# Supplementary Note: Stepwise Redesign of a Minibinder Against an SGNH Hydrolase-Type Esterase Domain

The target is the SGNH hydrolase-type esterase domain-containing protein from *Didymodactylos carnosus*.

Target sequence: MKYDTPDVAIEKTANLIREFKLAYPNTKLALTTLPHIRVSGLKPTIDQVNADTDEFNARLSSLADDYIDVIKVRYTDKMLLRDGIHLNSSGTKELTSSMNKYLKRRF

Starting binder, 94 residues: SKKKIKIKIKKLDDDDDDDGGAVIAIVTITDEDGNTPIIPLIVAANSRGIEQAFKLLAKDIDPNEARVTVVVAWVPDPKDAEEVVKPVIEDIAS

A model of the two together, with the target as the first chain:
């Protein structure tokens, strides 16, 4: 995500999923959403980075179908370390809790 | 009501790219009826990490296997992947 525009990032992800589906047509594939971050990196502003993340998450959700599930992780702005990039323990818990809730519903 | 759980964890590291790599944990659950769902857990920070993980899955998962559910978790940095994978595995095992 951080090196690509949302269009390029979702296209790369969709292509990988398409190739995987051809090889494993009976598999279910679930993907989580991405967190906002507090650094801009190479982009002009933090708001731009997070607008790109929102667009990626929206486009990821539009991929949902019989093969693909999307796990919506309810991140908040208090779930990052002071570096503004990495998940803290609360963020890790939210991610793992969302994954486990999905798996329990599935099995 | 006993479950057998088999876990294989592998770090995928790309020395040419600081943001590359992924962690994969392949979890196999066998219930008393012989049903064996296989749950590859992939933790990755970018599409390259997912690609590396899918290539590893191709070596470990039979394409005719019907009971595979792959879960991909996006993280900002793959170095934190073990902290994500372990709690998921522990909850599945309980």
């Amino acid at each position: 995500m951080k090196y690509d525009t949302p269009d390029v990032a979702i296209e790369k992800t969709a292509n990988l999923i398409r190739e995987f589906k051809l090889a494993y047509p009976n598999t279910k594939l679930a993907l989580t959403t991405l967190p906002h971050i507090r650094v801009s990196g190479l982009k002009p502003t933090i708001d731009q980075v997070n607008a790109d993340t929102d667009e990626f998450n929206a486009r990821l959700s539009s991929l949902a179908d019989d093969y693909i599930d999307v796990i919506k992780v309810r991140y908040t702005d208090k779930m990052l370390l002071r570096d503004g990039i990495h998940l803290n323990s609360s963020g890790t818990k939210e991610l793992t809790s969302s994954m486990n809730k999905y798996l329990k519903r599935r099995f | 009501s006993k479950k057998k759980i088999k876990i294989k964890i592998k770090k995928l590291d790309d020395d040419d790219d600081d943001d590359g790599g992924a962690v994969i944990a392949i979890v196999t659950i066998t219930d008393e009826d012989g049903n064996t769902p296989i749950i590859p857990l992939i933790v990755a920070a970018n599409s390259r990490g997912i690609e590396q993980a899918f290539k590893l899955l191709a070596k470990d998962i039979d394409p005719n296997e019907a009971r595979v559910t792959v879960v991909v978790a996006w993280v900002p940095d793959p170095k934190d992947a073990e902290e994500v994978v372990k709690p998921v595995i522990e909850d599945i095992a309980s």

The structures and binding effects described here all come from computational prediction; none has been measured at the bench.

## Strand 4, helix 1 and the loop that follows it

Step 1 combines S47A, V68D and E83D. On the binder, S47 (helix 1) lies loosely near target K12, T13 and L16. V68 (strand 4) packs against target T27 and pairs backbone to backbone with K28, and E83 (helix 2) grazes T92. The effect of the three swaps on binding is predicted to be detrimental, so the starting design remains the current lead. D68 keeps the backbone pairing and forms a salt bridge with target R106, but loses T27. A47 now rests on K12, while binder I39, L57 and I61 each lose a contact. A likely factor is that a charged side chain cannot replace valine's hydrophobic packing.

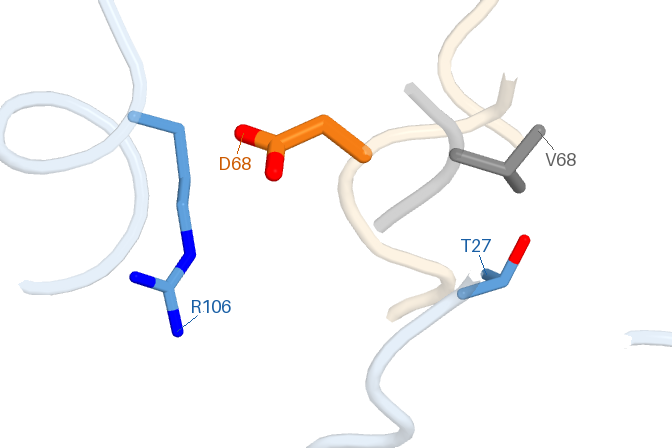
Close-up of V68D near target residues T27 and R106, with the old side chain gray, the new one orange and the target blue. Throughout, dashed lines are the polar contacts of just the one model drawn; the description keeps to bonds found in a majority of the models.

Step 2 brings F54M, A58I and I61T. F54 (helix 1) fills a hydrophobic patch formed by target L16, F20 and L29. A58, on the same helix, sits lightly against Y24. I61, in the loop after it, packs against Y24 and bonds to it through its own backbone. Here's the takeaway for this set: binding is predicted to deteriorate badly, and the current lead stands. The model no longer places the binder reliably, so there are no new contacts to read. Losing the aromatic ring of F54 may contribute, though the three swaps cannot be separated.

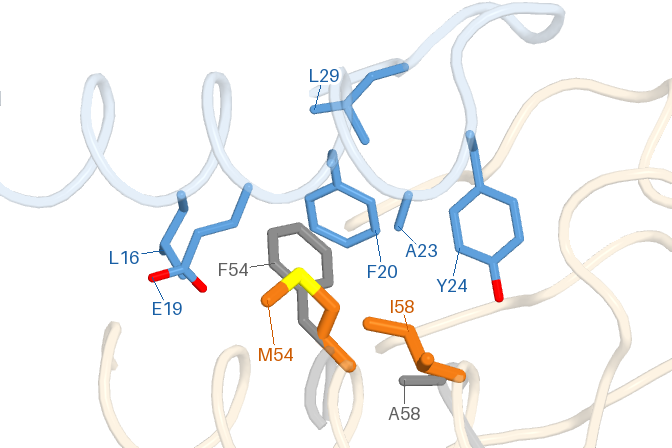
Close-up of F54M and A58I near target residues L16, F20, Y24 and L29.

Step 3 tries D19N, A73T, P87A and I92L. D19 (loop) has no steady target contact. A73 (strand 4) packs against target L95 and M99, while P87 and I92 (helix 2) meet T96 and L103 respectively. The model estimates that this set diminishes binding, and the current lead is unchanged. T73 keeps both of its neighbors and L92 adds N100 to L103, but A87 hardly reaches T96. Elsewhere, W74 loses its side-chain H-bond to the backbone of T32. The smaller alanine at 87 probably covers less of the target, which may be part of the cause.

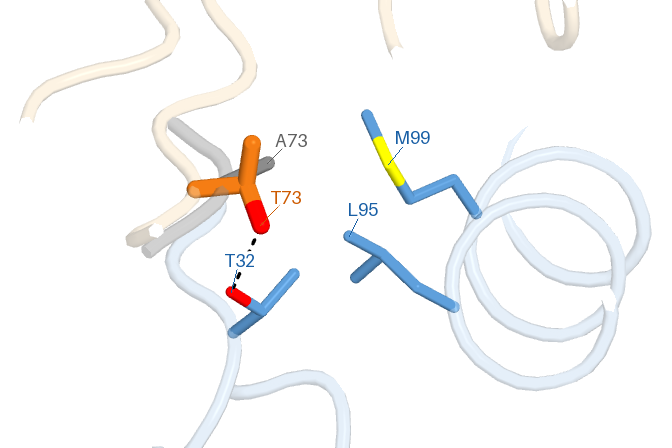
Close-up of A73T near target residues T32, L95 and M99.

Step 4 joins I39Y, I61V and P87H. I39 (strand 3) packs against target L103 and F107, I61 holds Y24 as before, and P87 sits on T96. In the event of these swaps, affinity for the target will probably decrease, and by a large margin. The current lead is kept. No dependable pose emerges, so the contacts cannot explain the drop. One possibility is that tyrosine is too bulky for the space isoleucine occupies.

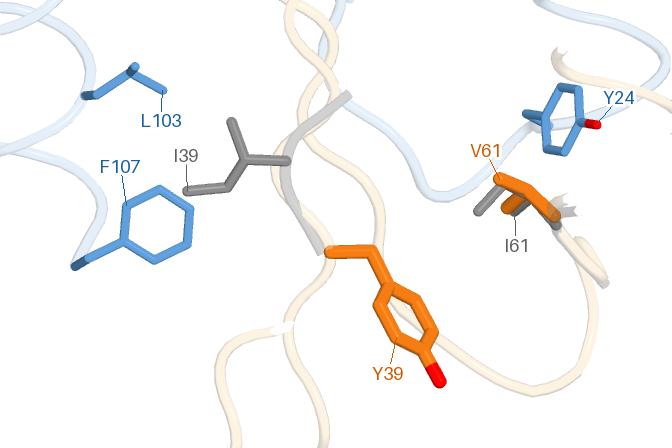
Close-up of I39Y and I61V near target residues Y24, L103 and F107.

## Strand 4 and its turn into helix 2

Step 5 carries S47A, W74Y, P76N and D91S. W74 (strand 4) packs against target L31, T32, L34 and F56. It also bonds to T32 through its backbone, and to the backbone of T32 through its side chain. P76 (loop) packs against I85 and L87. D91 (helix 2) contacts N100 and forms a salt bridge with K104, and S47 is loosely placed near K12. The effect of the set on binding is predicted to be favorable, and this design becomes the current lead. Y74 keeps L31, L34, F56 and its backbone bond, and gains an H-bond to T13. The side chain of N76 bonds to the backbones of H36 and I85. S91 holds N100 but gives up the salt bridge. Asparagine's ability to form H-bonds that proline's side chain cannot is a plausible contributor.

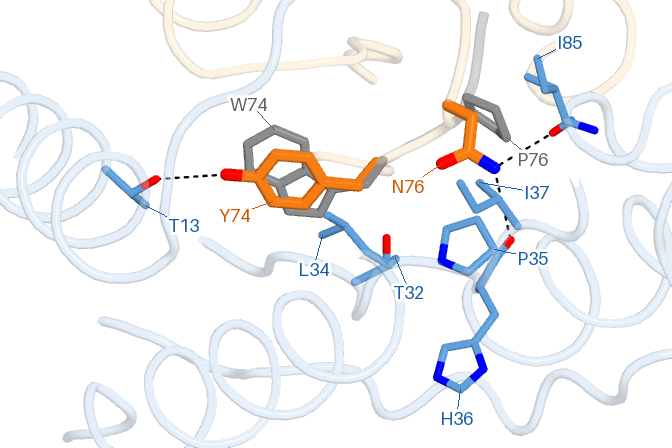
Close-up of W74Y and P76N near target residues T13, T32, L34, F56, H36 and I85.

Step 6 adds D18P, E83D and V88F. D18 (loop) has no steady target contact, E83 grazes T92, and V88 (helix 2) packs against target T96 and M99. Here's the takeaway: binding is predicted to improve, and the new design takes over as the current lead. F88 now covers M99 and L103, D83 stays loosely beside T92, and binder L41 and D80 gain packing on M99 and L87. The larger aromatic side chain probably buries more hydrophobic surface than valine did.

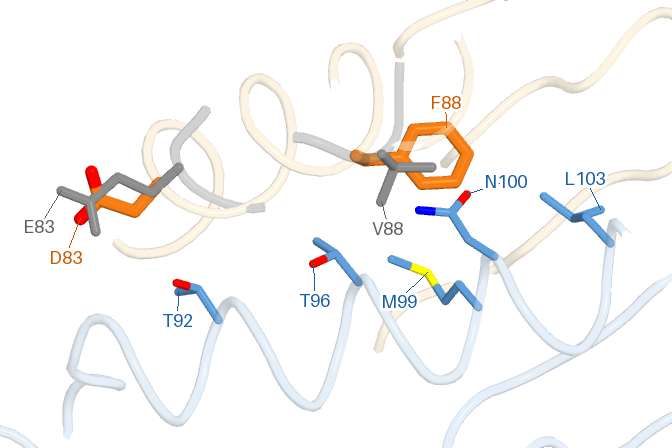
Close-up of V88F and E83D near target residues T92, T96, M99 and L103.

Step 7 introduces I50D, V71F, N76V and F88L. I50 (helix 1) packs against target L16, and V71 (strand 4) against M99 and L103. N76 bonds to the backbones of H36 and I85, and F88 covers M99 and L103. The model estimates that these swaps greatly diminish binding, leaving the current lead in place. It finds no trustworthy pose. Putting a negative charge where I50 meets a leucine is one likely problem among several candidates.

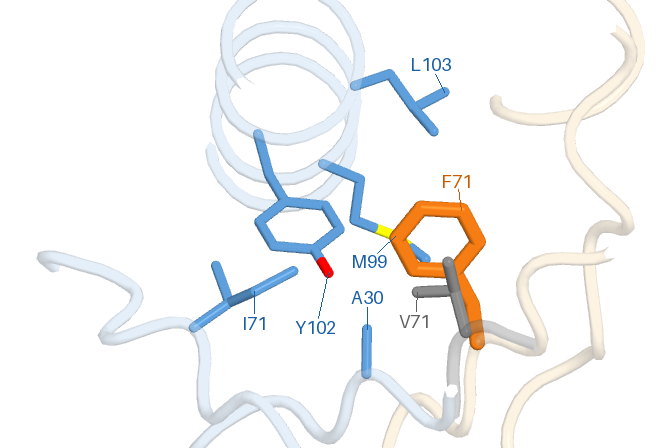
Close-up of V71F near target residues A30, I71, M99, Y102 and L103.

Step 8 pairs F88L with E51L and D80H. E51 (helix 1) packs against target L16. D80 (helix 2) lies against H86 and L87, with a side-chain H-bond to the backbone of L87. F88 again covers M99 and L103. In the event of this set, affinity will probably decrease sharply, so the current lead holds. L51 moves to E19 and F20, H80 only skims H86 and L87, and L88 exchanges L103 for T96. Binder I39 also loses L103 and F107. Leucine's lack of an aromatic ring at 88 may matter, but the swaps remain confounded.

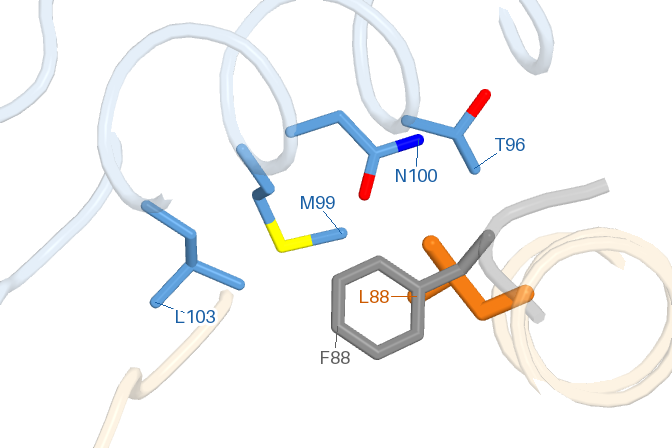
Close-up of F88L near target residues T96, M99, N100 and L103.

Step 9 makes L41F, Y74S and P87S. L41 (strand 3) packs against target M99. Y74 bonds to T13, holds T32 through its backbone and covers L34, F56 and L60, while P87 rests on T96. The effect on binding is predicted to be strongly detrimental, and the current lead stays. F41 keeps M99, and S87 trades packing for an H-bond to T96. S74 retains only L34 and the backbone bond, and N76 loses both of its H-bonds. Serine is probably too small to cover what tyrosine covered.

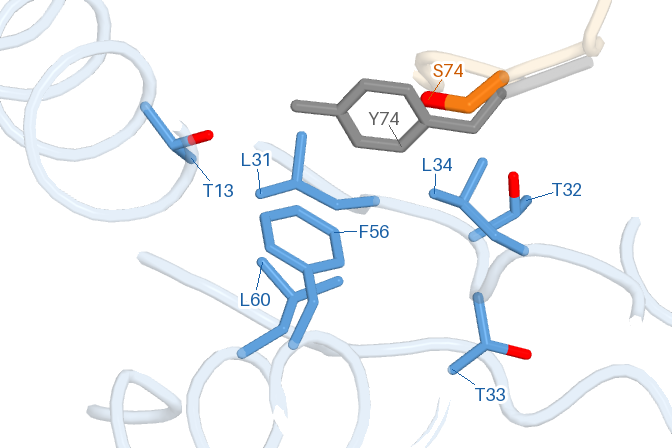
Close-up of Y74S near target residues T13, T32, L34, F56 and L60.

## Strand edges and the far end of helix 2

Step 10 tests I39F, L57R, Y74R and I92G. I39 packs against target L103 and F107, and Y74 has the contacts just described. L57 (helix 1) sits lightly by Y24, as I92 (helix 2) does by N100 and L103. Here's the takeaway: binding is predicted to deteriorate severely, and the current lead is retained. The pose is unreliable. Arginine's charge would suit the hydrophobic neighbors of position 74 poorly, which may account for some of the loss.

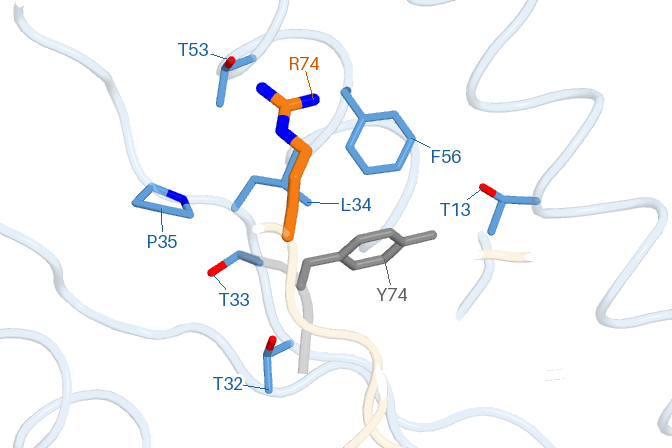
Close-up of Y74R, laid onto the earlier design's pose, near target residues T13, T32, L34 and F56.

Step 11 applies T69I, D77H and S91E. T69 (strand 4) packs against target K28, D77 (loop) bonds to and packs against H86, and S91 does the same with N100. The model estimates that the set greatly diminishes binding, so the current lead persists. I69 actually spreads over K28, R106 and F107, which does not explain the result. H77 stays against H86 without the H-bond, and E91 bonds to T96 instead of N100. Losing aspartate's H-bond at 77 is one possible cause.

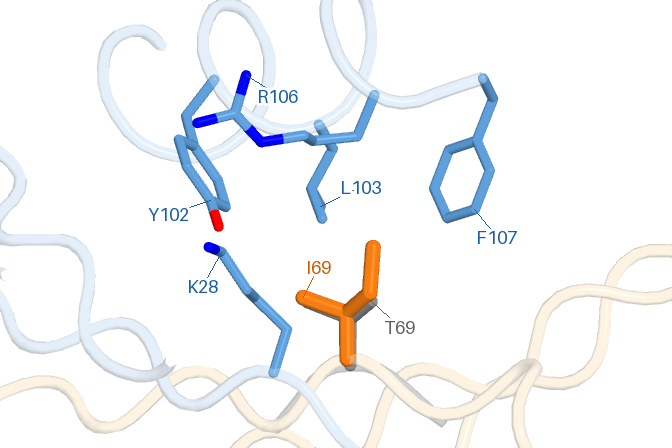
Close-up of T69I near target residues K28, Y102, L103, R106 and F107.

Step 12 includes D19R, A45S and S91G. D19 and A45, both in loops, have no steady target contact, while S91 bonds to and packs against N100. In the event of these swaps, affinity will probably increase, and this design becomes the current lead. R19 now packs against target I85, S45 remains clear of the target, and G91 is only loosely near N100 and K104. Binder D83 and V84 gain contacts with T92, and V84 also with T96. R19's longer side chain may help by reaching the target, though the swaps are not isolated.

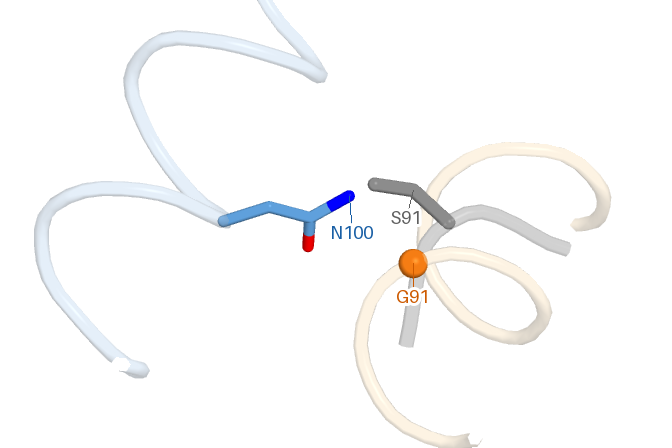
Close-up of S91G near target residue N100.

Step 13 unites N46S, V68D and D77H. N46 (loop) has no steady target contact, V68 packs against T27 and pairs with K28, and D77 bonds to H86. The effect on binding is predicted to be strongly detrimental, and the current lead remains. D68 keeps the backbone pairing and leans on F107, this time without a salt bridge to R106. H77 again loses the H-bond, and R19 and I61 lose I85 and Y24. Aspartate's charge is probably a poor substitute for valine's packing.

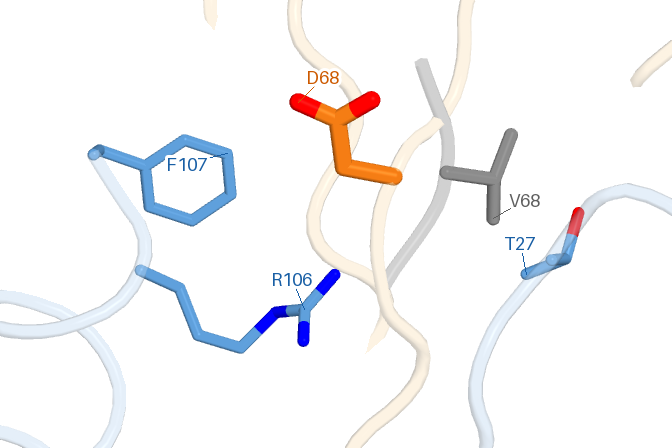
Close-up of V68D near target residues T27, R106 and F107.

Step 14 contains I39V, V84I and F88S. I39 packs against target L103 and F107, V84 against T92, L95 and T96, and F88 against M99 and L103. Here's the takeaway: binding is predicted to deteriorate heavily, with the current lead unchanged. No reliable pose is available. Serine is small and polar, so it probably leaves the hydrophobic surface at 88 uncovered.

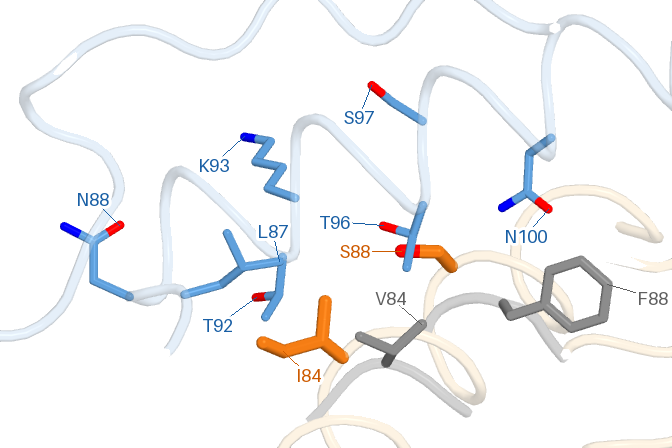
Close-up of V84I and F88S, laid onto the earlier design's pose, near target residues T92, T96 and N100.

## The central strand and the surrounding loops

Step 15 places V68W, V71W and Y74V together on strand 4. V68 meets target T27 and K28, V71 packs against M99 and L103, and Y74 joins T13 and T32 to the L34, F56 and L60 surface. The model estimates that the set greatly diminishes binding, and the current lead stays. W68 keeps its contacts and W71 gains several, including target A30 and Y102. V74, however, loses T13, F56 and L60, and binder P37, I39 and L41 each lose a contact. Valine cannot supply tyrosine's H-bond, a likely part of the loss.

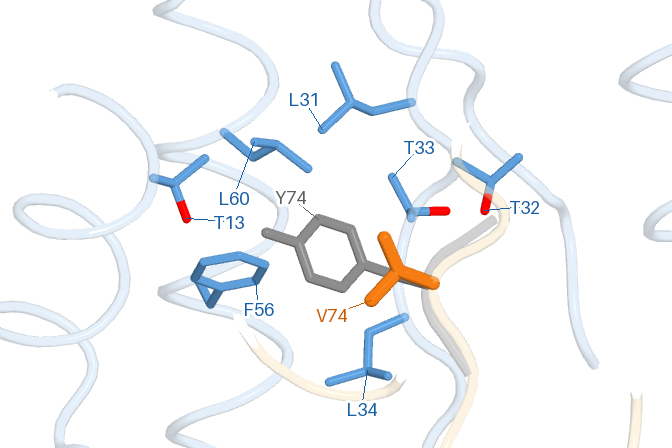
Close-up of Y74V near target residues T13, T32, L34, F56 and L60.

Step 16 assembles D17S, D62I, D80A and S94T. D17 (loop) has no steady target contact. The loop residues D62 and S94 lie loosely by Y24 and K104, and D80 packs against H86 and L87 and bonds to the backbone of L87. In the event of this set, affinity will probably decrease sharply, so the current lead holds. I62 gains F20 and Y24, but I61 and P63 lose Y24, and A80 just brushes H86. Alanine cannot make the H-bond aspartate made, which may contribute.

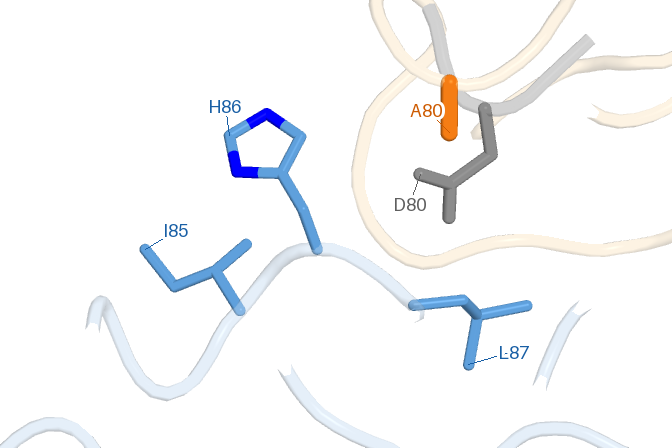
Close-up of D80A near target residues I85, H86 and L87.

Step 17 sets E65D, P87V and F88D. E65 (loop) lies lightly by target T27, P87 rests on T96, and F88 covers M99 and L103. The effect on binding is predicted to be strongly detrimental, and the current lead is kept. The whole pose shifts: V87 still meets T96, but D88 has no steady contact, and P37 and I39 lose F107 and L103 respectively. A negative charge is probably ill suited to the hydrophobic surface that phenylalanine covered.

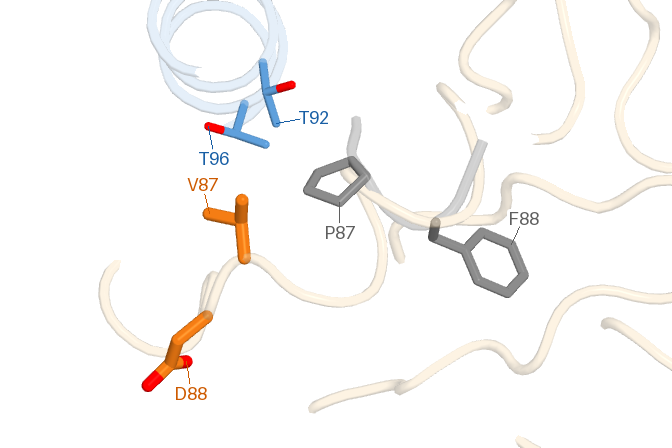
Close-up of F88D and P87V, with the old binder laid onto the new pose, near target residues T92 and T96.

Step 18 involves D16H, E65Y, V72E and Y74N. D16 (loop) has no steady target contact and E65 is loosely near T27. V72 (strand 4) pairs its backbone with target A30 and T32 and packs against L31, and Y74 keeps its usual contacts. Here's the takeaway: binding is predicted to deteriorate severely, and the current lead stays. The pose cannot be trusted. A charged glutamate facing L31 is one plausible cause.

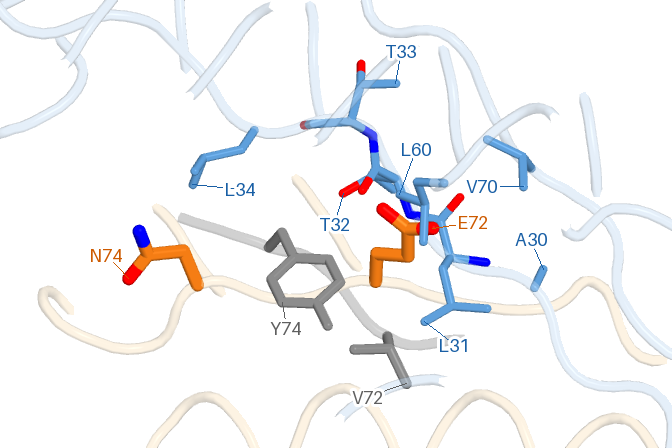
Close-up of Y74N and V72E, laid onto the earlier design's pose, near target residues A30, L31, T32, L34 and L60.

## The final complex

The best design overall is the one from step 12, predicted to bind far better than the start.

Final binder: SKKKIKIKIKKLDDDDDPRGGAVIAIVTITDEDGNTPIIPLIVASNARGIEQAFKLLAKDIDPNEARVTVVVAYVNDPKDAEDVVKPFIEGIAS

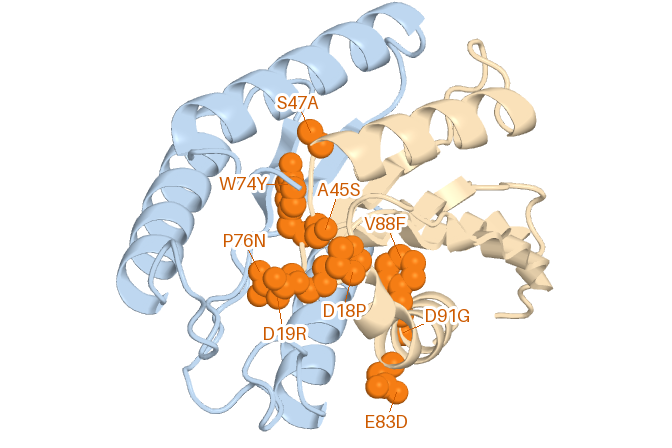
The whole final complex, with the target pale blue, the binder pale orange and the side chains that differ from the start shown as orange spheres.

## What this target wants from a binder

The predictions favor a hydrophobic binder face with a few well-placed polar groups. No swap was tested alone, so each lesson is provisional.

Strand 4 carries the center. Its backbone pairs with target K28, A30 and T32, and valine is favored at 68, 71 and 72; sets with aspartate or tryptophan at 68, phenylalanine or tryptophan at 71, or glutamate at 72 all fare worse. Position 74 favors tyrosine, which combines an H-bond to T13 with cover for L34, F56 and L60. Serine, arginine, valine and asparagine there all appear in losing sets.

Around that strand, phenylalanine suits 54 and 88, facing L16, F20 and L29 in one case and M99 and L103 in the other. Isoleucine at 39 fits L103 and F107, while tyrosine, phenylalanine and valine there all accompany losses. Proline at 87 also outlasts every alternative tried.

Polar side chains earn their place at the turn into helix 2: asparagine at 76, and aspartate at 77 and 80, near H36, H86 and L87. Position 91 looks more tolerant, since serine and then glycine arrive in improved designs. What to avoid, on these predictions, is charge against the hydrophobic patches, undersized side chains at 74 and 88, and loss of the aspartates that bond to the H86–L87 loop.